Engineer: The binder covers a mostly helical surface of a bacterial S23 ribosomal protein, where the target's two ends lie near each other.

The target sequence is: MKTHKDLIVWQKSIDFVVHIYQVTKSFPKEEMYTLVSQMRRASSSIPANIAEGSGRKSTKEFIQFLHISLGSASELETFIIISNKLEYISDTETENLLTLNSEIIKMLTTLIKSLQNL

The starting minibinder, with 65 residues in three helices, is: MSEEERERRERREIIRDLLMVLDSIAERNPSVRPIARQMQEEAETNPENDEKILDKLLSFFEKNR

Predicted starting complex, target first:
Amino acid sequence: MKTHKDLIVWQKSIDFVVHIYQVTKSFPKEEMYTLVSQMRRASSSIPANIAEGSGRKSTKEFIQFLHISLGSASELETFIIISNKLEYISDTETENLLTLNSEIIKMLTTLIKSLQNL
Amino acid sequence: MSEEERERRERREIIRDLLMVLDSIAERNPSVRPIARQMQEEAETNPENDEKILDKLLSFFEKNR
Repeated sequence: MKTHKDLIVWQKSIDFVVHIYQVTKSFPKEEMYTLVSQMRRASSSIPANIAEGSGRKSTKEFIQFLHISLGSASELETFIIISNKLEYISDTETENLLTLNSEIIKMLTTLIKSLQNL
Repeated sequence: MSEEERERRERREIIRDLLMVLDSIAERNPSVRPIARQMQEEAETNPENDEKILDKLLSFFEKNR
């Protein structure tokens, strides 16, 4: 429990969830059960699975959950691009979100690669 | 922020997460404790050497499968 809260990747992903919720508030109401719901689910899955994996007793299990987080971050990247192409978010906001998401993906990928060699 | 500054920050952040995970493993595995202590000490004493520290951490993880 205490260990996942000390992970920077978890802290960044929590802040990112809040950012996604804030950005999606301005999306059209018809998207609330479609695109918005999917974006918020994908974003919250990232820190949730980091936390779940860190609570497991084995490194192998931790890796499994980190892969789930990584998959959700990749899915969220797609939704951010779709949101920009639908003109729900500006090019500037899109670049910011993609940069933050990419940082999380890089951290997850490095952790997975490192732990796989243990 | 410049690309170089962003990359350096990202390295520091992943180093901290790797060190934390390594410490957790060392609690369960005494053979890991000496290197966990060494890497923690290097990161605290030489914060400017992030690239070198990250290389050492990755090399340790590769060797100790």

Analyst: These structures and binding outcomes are all predictions, with no affinity experiments behind them. Each step changes the binder and is compared with the parent, the best design so far.

Engineer: Begin with I14M, in the binder's first helix, where isoleucine rests against target M107 and T110. Which way does affinity move?

Analyst: Upward, in the prediction, so this becomes the parent. Methionine keeps those partners and adds target L111. Its longer, flexible chain probably fits this largely nonpolar patch better.

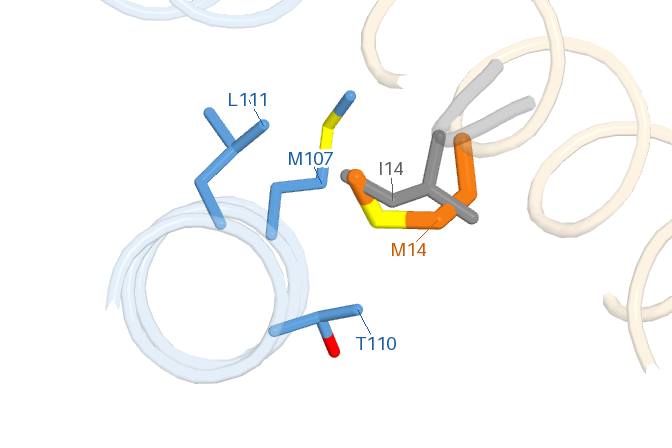
I14M beside target M107, T110 and L111, with the old side chain gray, the new one orange and target residues blue. These views use one predicted model apiece and draw its polar contacts as dashes; the description keeps to bonds found in a majority of the models.

Engineer: Does R16Q+R28K leave binding unchanged? In the first helix, R16 lies against target I8, and R28 grazes target K57.

Analyst: No, predicted binding goes up, and both changes stay. Q16 only brushes I8, while K28 hydrogen-bonds to the backbone of K57. That bond may help, but neither change is tested alone.

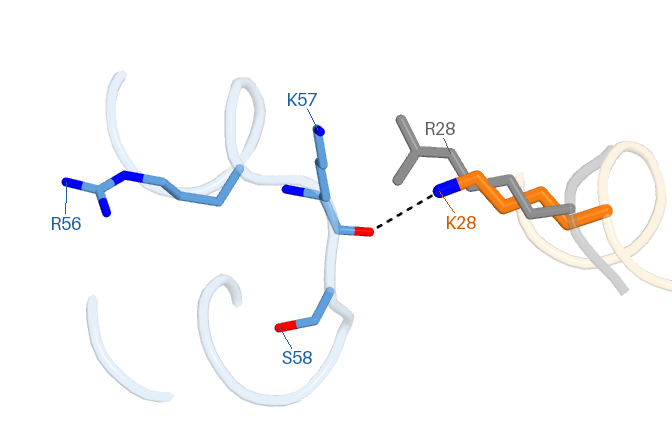
R28K with target R56, K57 and S58.

Engineer: D17 sits against target L7 and I8 and hydrogen-bonds to the backbone of I8 and V9. K28 has its bond to target K57. True or false: D17Y+K28E costs binding.

Analyst: True, the predicted loss is large, and the parent stands. No reliable pose emerges, so the new contacts are unknown. Tyrosine cannot copy aspartate's compact hydrogen bonding, and glutamate cannot donate a bond to a backbone carbonyl. Either could be responsible.

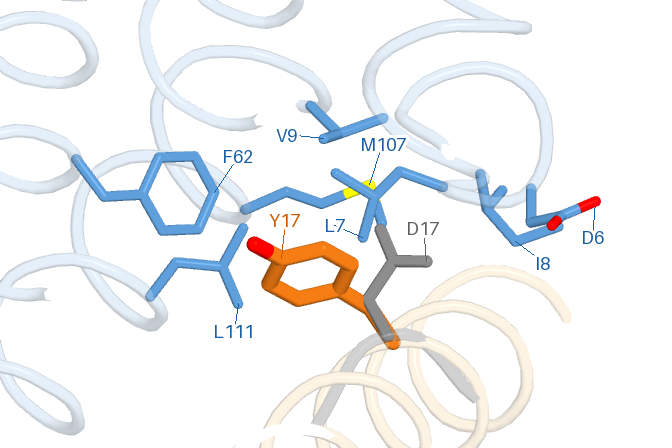
D17Y, overlaid on the parent's pose, near target L7, I8 and V9.

Engineer: A36, in the second helix, has no lasting target contact. Does A36I favour binding or disfavour it?

Analyst: The model disfavours it, so alanine stays. Isoleucine makes no lasting contact either, leaving the result unexplained by the interface. Its bulk might disturb the binder's own packing.

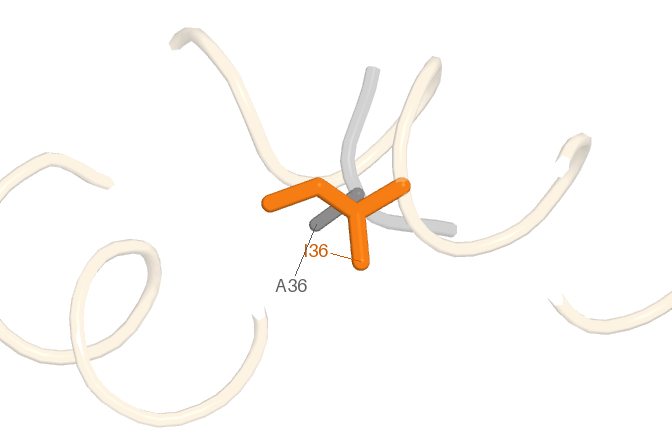
A36I, with no target residue close enough to draw.

Engineer: F61, in the third helix, lies on target S114 and L118. Where does F61Y take affinity?

Analyst: Downward, by prediction, and the parent is kept. Tyrosine touches the same residues, so the contacts offer no explanation. Possibly its hydroxyl is costly to bury.

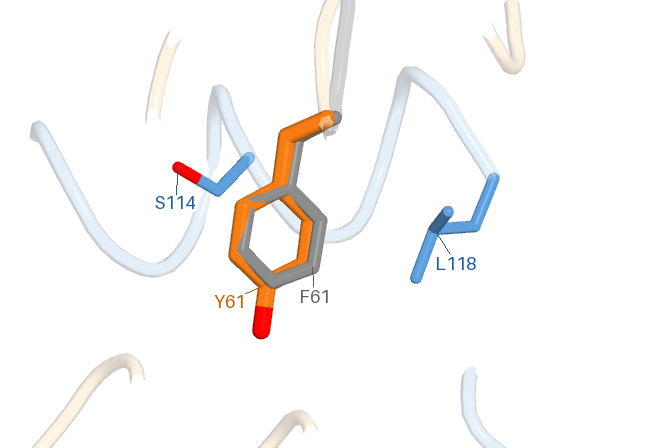
F61Y beside target S114 and L118.

Engineer: V21, in the first helix, meets target L115. Is binding unchanged with V21I?

Analyst: Yes, it is predicted to be about the same, and valine remains. Isoleucine also meets L115, suggesting room for a slightly larger nonpolar group. Binder K28 loses its bond to target K57 without an evident net cost.

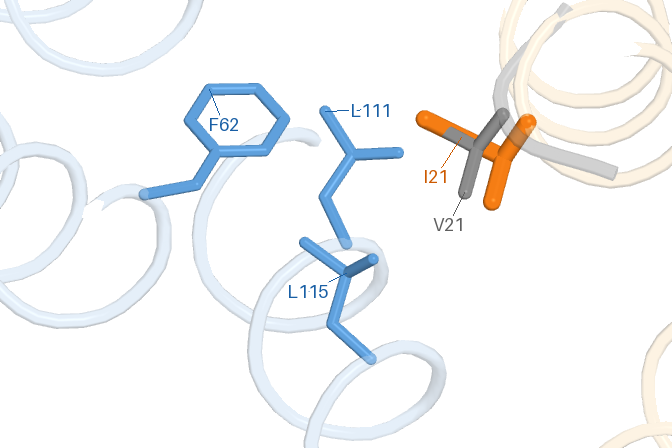
V21I with target F62, L111 and L115.

Engineer: M14 contacts target M107, T110 and L111. True or false: M14Y gives up some binding.

Analyst: True, and the computed drop is steep, so methionine stays. Tyrosine touches target K106 and M107 but misses T110 and L111. A rigid ring apparently cannot settle where the aliphatic chains do.

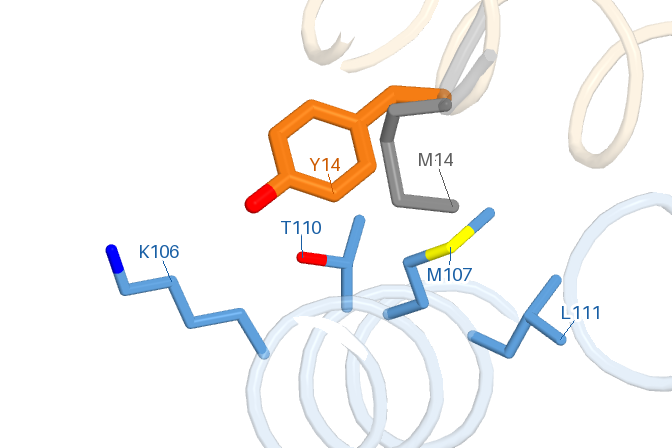
M14Y among target K106, M107, T110 and L111.

Engineer: Consider E13D+S24I+I25E+K63S. In the first helix, E13 touches target I8 and forms a salt bridge with K12, near the like charge of E103. I25 touches target L118, while S24 and the third helix's K63 have no stable partners. Is the set favoured?

Analyst: It is, in the prediction, and all four enter the parent. D13 keeps I8 and the salt bridge. I24 gains target K2, T3 and L7, and E25 hydrogen-bonds to target T59 while lying against F62 and L118. S63 stays clear. Wider coverage plausibly helps, though no change is isolated.

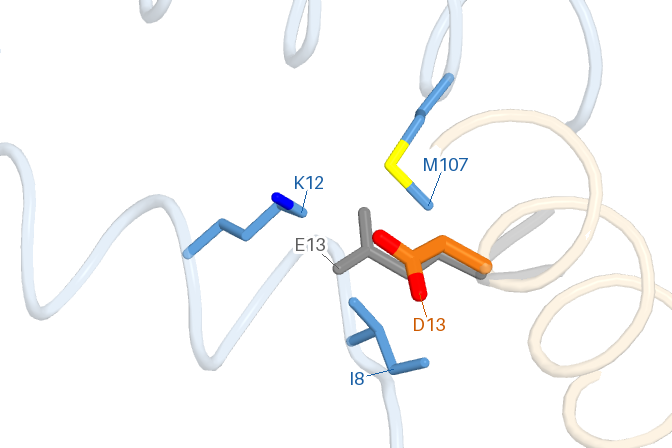
E13D beside target I8, K12 and M107.

Engineer: In the first helix, E10 lies against target E103 and pairs with K106, and M20 covers target K2, D6 and L7. Which direction does affinity take with E10L+M20L?

Analyst: Downward, as modelled, so both are dropped. L10 touches target E103 and M107 but cannot make the salt bridge. L20 keeps methionine's partners, while binder M14 loses target L111. The missing charge pair is a reasonable suspect, though not a proven one.

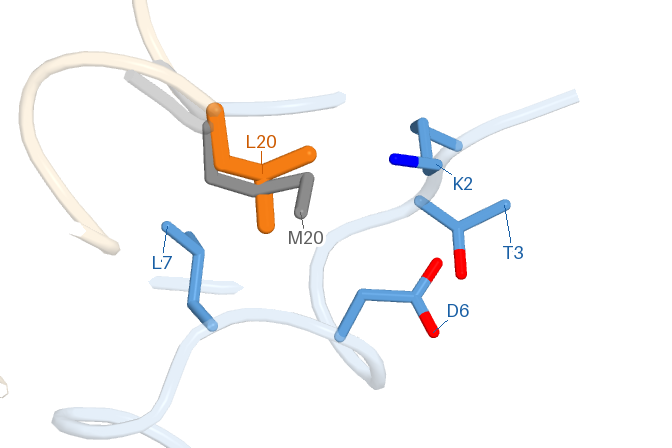
M20L with target K2, T3, D6 and L7.

Engineer: L18, in the first helix, skims target T110, L111 and S114. E25 bonds to target T59 and rests on F62 and L118. Does L18T+E25S leave binding where it is?

Analyst: No, predicted binding falls, and the parent holds. T18 skims the same residues. S25 still bonds to T59 but loses the packing, suggesting that a hydrogen bond alone is not enough. Binder E10 and M14 also lose contacts, so the cause may be spread out.

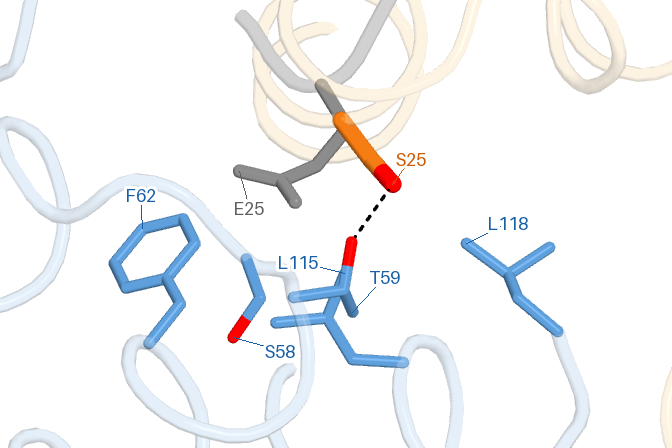
E25S near target T59, F62 and L118.

Engineer: Now D13P+K28Q+F61Y+N64L. D13 meets target I8 and K12. K28 now bonds to the target backbone at G53, S54 and R56. In the third helix, F61 touches target S114, and N64 bonds to the backbone of N117. True or false: binding suffers.

Analyst: True, severely in the model, and none is kept. P13 touches target I8, K12 and M107 without a salt bridge, and proline tends to disrupt helices. Q28 loses hold of the target loop. Y61 adds contacts with target N117 and L118, and L64 rests on N117. Several causes are plausible, including F61Y, already unfavourable alone.

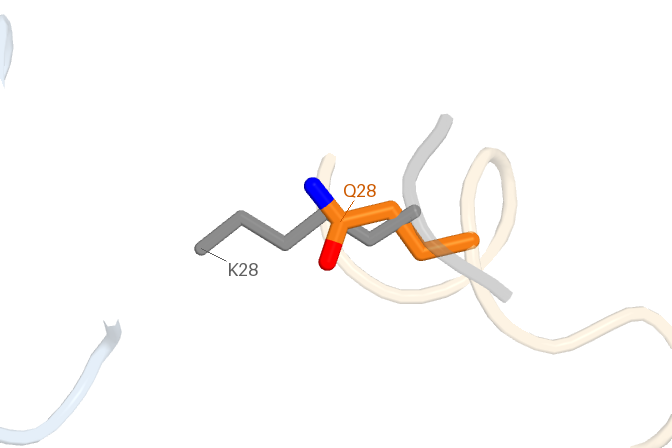
K28Q, with the parent overlaid on the new pose and no target residue close enough to draw.

Engineer: D13 touches target I8 and pairs with K12, and I24 covers target K2, T3 and L7. Does D13E+I24S, restoring the starting residues, favour binding?

Analyst: It disfavours predicted binding, so the parent continues. E13 retains the salt bridge, whereas S24 has no lasting contact. I suspect the lost packing at 24, though the changes come together.

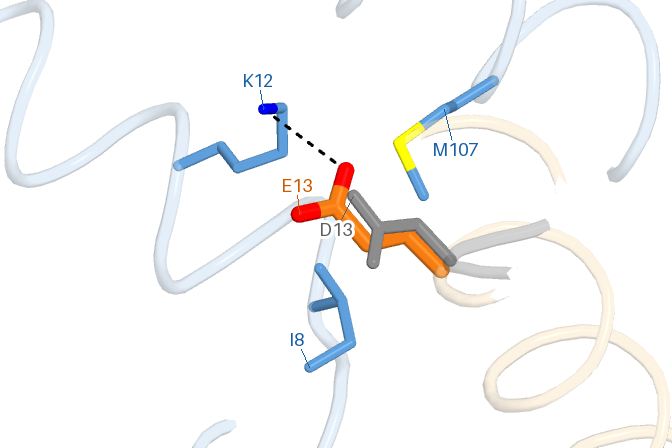
D13E beside target I8, K12 and M107.

Engineer: D17 bonds to the target backbone at I8 and V9, and V21 now nestles against target F62, L111 and L115. How does affinity move with D17I+V21Y?

Analyst: Downward in the prediction, and neither is adopted. The binder sits differently, with I17 on target L7, F62 and L111, and Y21 on T59. Isoleucine's side chain cannot hydrogen-bond, and tyrosine may be too large for valine's site. Either could shift the pose.

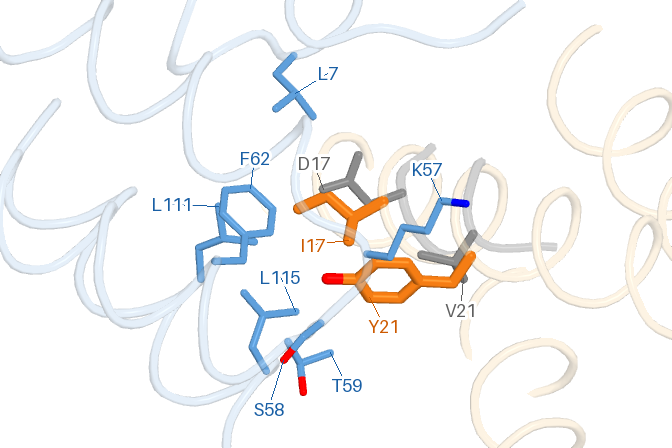
D17I and V21Y near target L7, T59, F62, L111 and L115, with the parent overlaid on the new pose.

Engineer: D50, in the third helix, has no regular target partner, and N64 bonds to the backbone of target N117. Does D50S+N64L leave binding unchanged?

Analyst: No, computed binding rises, making this the parent. S50 stays off the target, and L64 trades the hydrogen bond for packing on N117. Leucine may also stabilise the helix end, but the contacts don't settle which change helps.

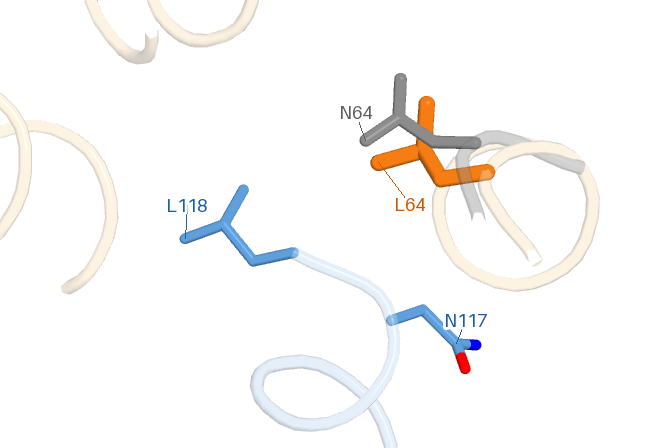
N64L beside target N117 and L118.

Engineer: Take E10A+M20E+K28I+E62Q. E10 pairs with target K106, M20 covers target K2, D6 and L7, and K28 bonds to the target backbone around S54. E62, in the third helix, grazes target K113 and N117. True or false: this costs binding.

Analyst: True, a great deal by prediction, so the set is discarded. A10 loses contact, E20 brings negative charge beside target D6, and I28 touches target K57 without the backbone bonds. Q62 just brushes N117. Binder I24 also loses its packing. Repulsion and lost polar contacts probably combine.

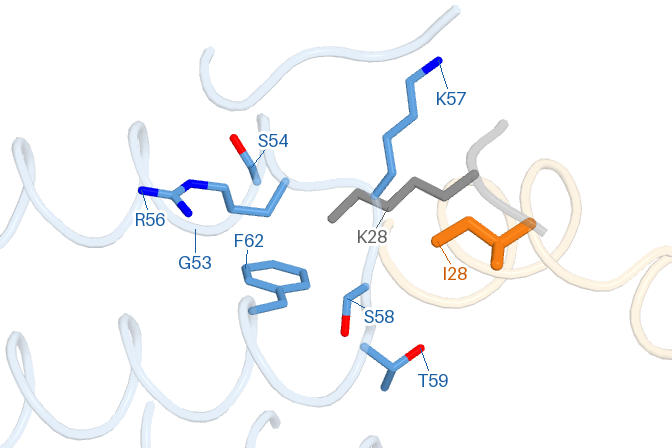
K28I near target G53, S54, R56 and K57.

Engineer: D13 touches target I8 and pairs with K12, while M20 lies over target K2, D6 and L7. Is D13Y+M20F favourable or unfavourable?

Analyst: Strongly unfavourable in the model, and the parent stays. Y13 touches I8 and K12 without the salt bridge, and F20 adds target T3. Binder E10 loses its bridge to target K106 too. The extra aromatic surface apparently cannot make up for those charge pairs.

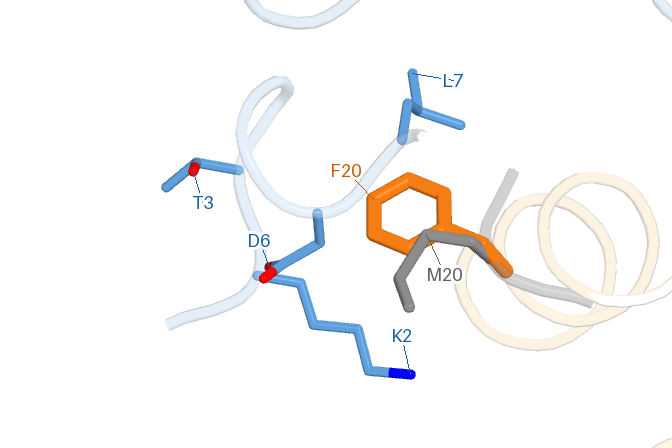
M20F with target K2, T3, D6 and L7.

Engineer: I24 contacts target K2, T3 and L7, and L58, in the third helix, brushes target T110 and S114. Where does affinity go with I24L+L58Y?

Analyst: Down, as predicted, so neither carries forward. L24 keeps the same partners and Y58 rests on T110, but binder E25 loses target F62 and its bond to the T59 backbone. Either new shape might nudge the first helix.

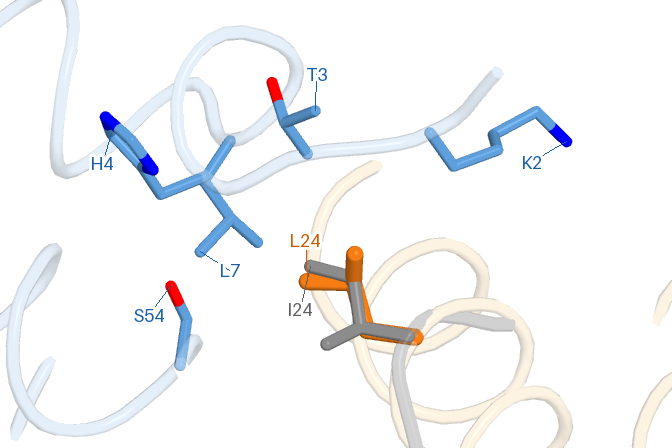
I24L near target K2, T3 and L7.

Engineer: Does D17I+I24N+E62H+L64H leave binding alone? D17 bonds to the backbone of target I8 and V9, I24 covers target K2, T3 and L7, E62 grazes target K113 and N117, and L64 rests on N117.

Analyst: No, predicted binding plunges, and the parent is retained. The pose shifts, putting I17 against target L7, F62, L111 and L115. N24 merely skims target R56 and K57, and neither histidine holds a contact. Both D17I variants sit differently, suggesting that aspartate helps position the helix.

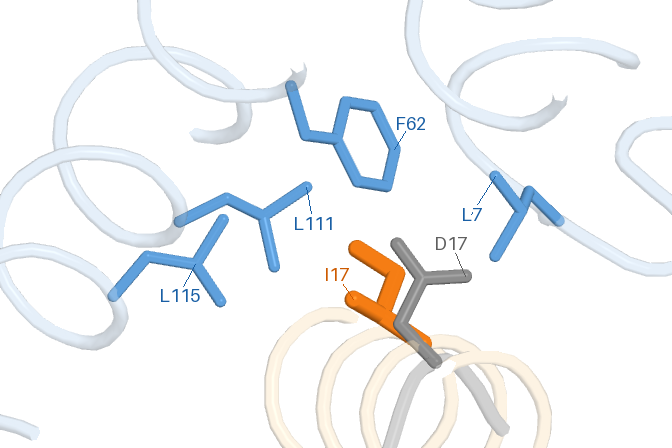
D17I near target L7, F62, L111 and L115, with the parent overlaid on the new pose.

Engineer: Q16 now lies against target I8, and V21 against target F62, L111 and L115. True or false: Q16I+V21R sacrifices binding.

Analyst: True, the predicted loss is large, and both are rejected. There is no trustworthy pose to read contacts from. Arginine would put a long, charged chain into a nonpolar site, a likely problem, although Q16I may contribute.

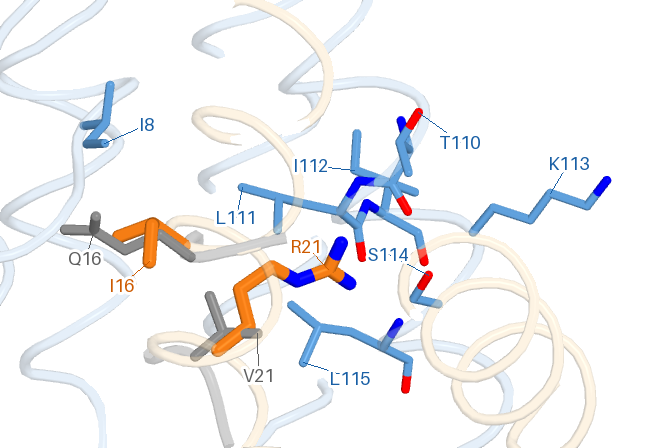
V21R and Q16I, overlaid on the parent's pose, near target I8, L111 and L115.

Engineer: Which design comes out best overall?

Analyst: The parent formed by D50S+N64L, which carries E13D+I14M+R16Q+S24I+I25E+R28K+D50S+K63S+N64L relative to the start. It is predicted to bind far better, with a confidently modelled interface.

Its sequence is: MSEEERERRERRDMIQDLLMVLDIEAEKNPSVRPIARQMQEEAETNPENSEKILDKLLSFFESLR

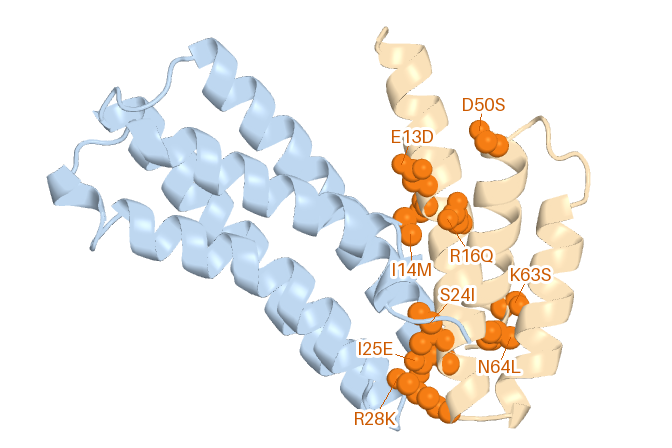
The final complex, with the target pale blue, the binder pale orange and side chains that differ from the start as orange spheres.

Engineer: So what does this target want from a binder?

Analyst: The predictions favour an interface carried mainly by the first helix. Its nonpolar contacts are flexible M14 on target M107, T110 and L111, compact V21 on target F62, L111 and L115, and M20 and I24 on the target's N-terminal stretch.

Polar side chains appear to set the position. Binder D17 and K28 bond to the target backbone, acids at 10 and 13 pair with target K106 and K12, and E25 both bonds to target T59 and packs on F62. From the third helix, F61 and L64 cover target S114 and N117.

The predictions argue against tyrosine at binder positions 14 and 61, and isoleucine at 36. Less certainly, since these changes come in groups, avoid aromatic or charged bulk at 21, small polar residues at 24, an acid at 20, proline at 13, and giving up the salt bridges or backbone hydrogen bonds of the first helix.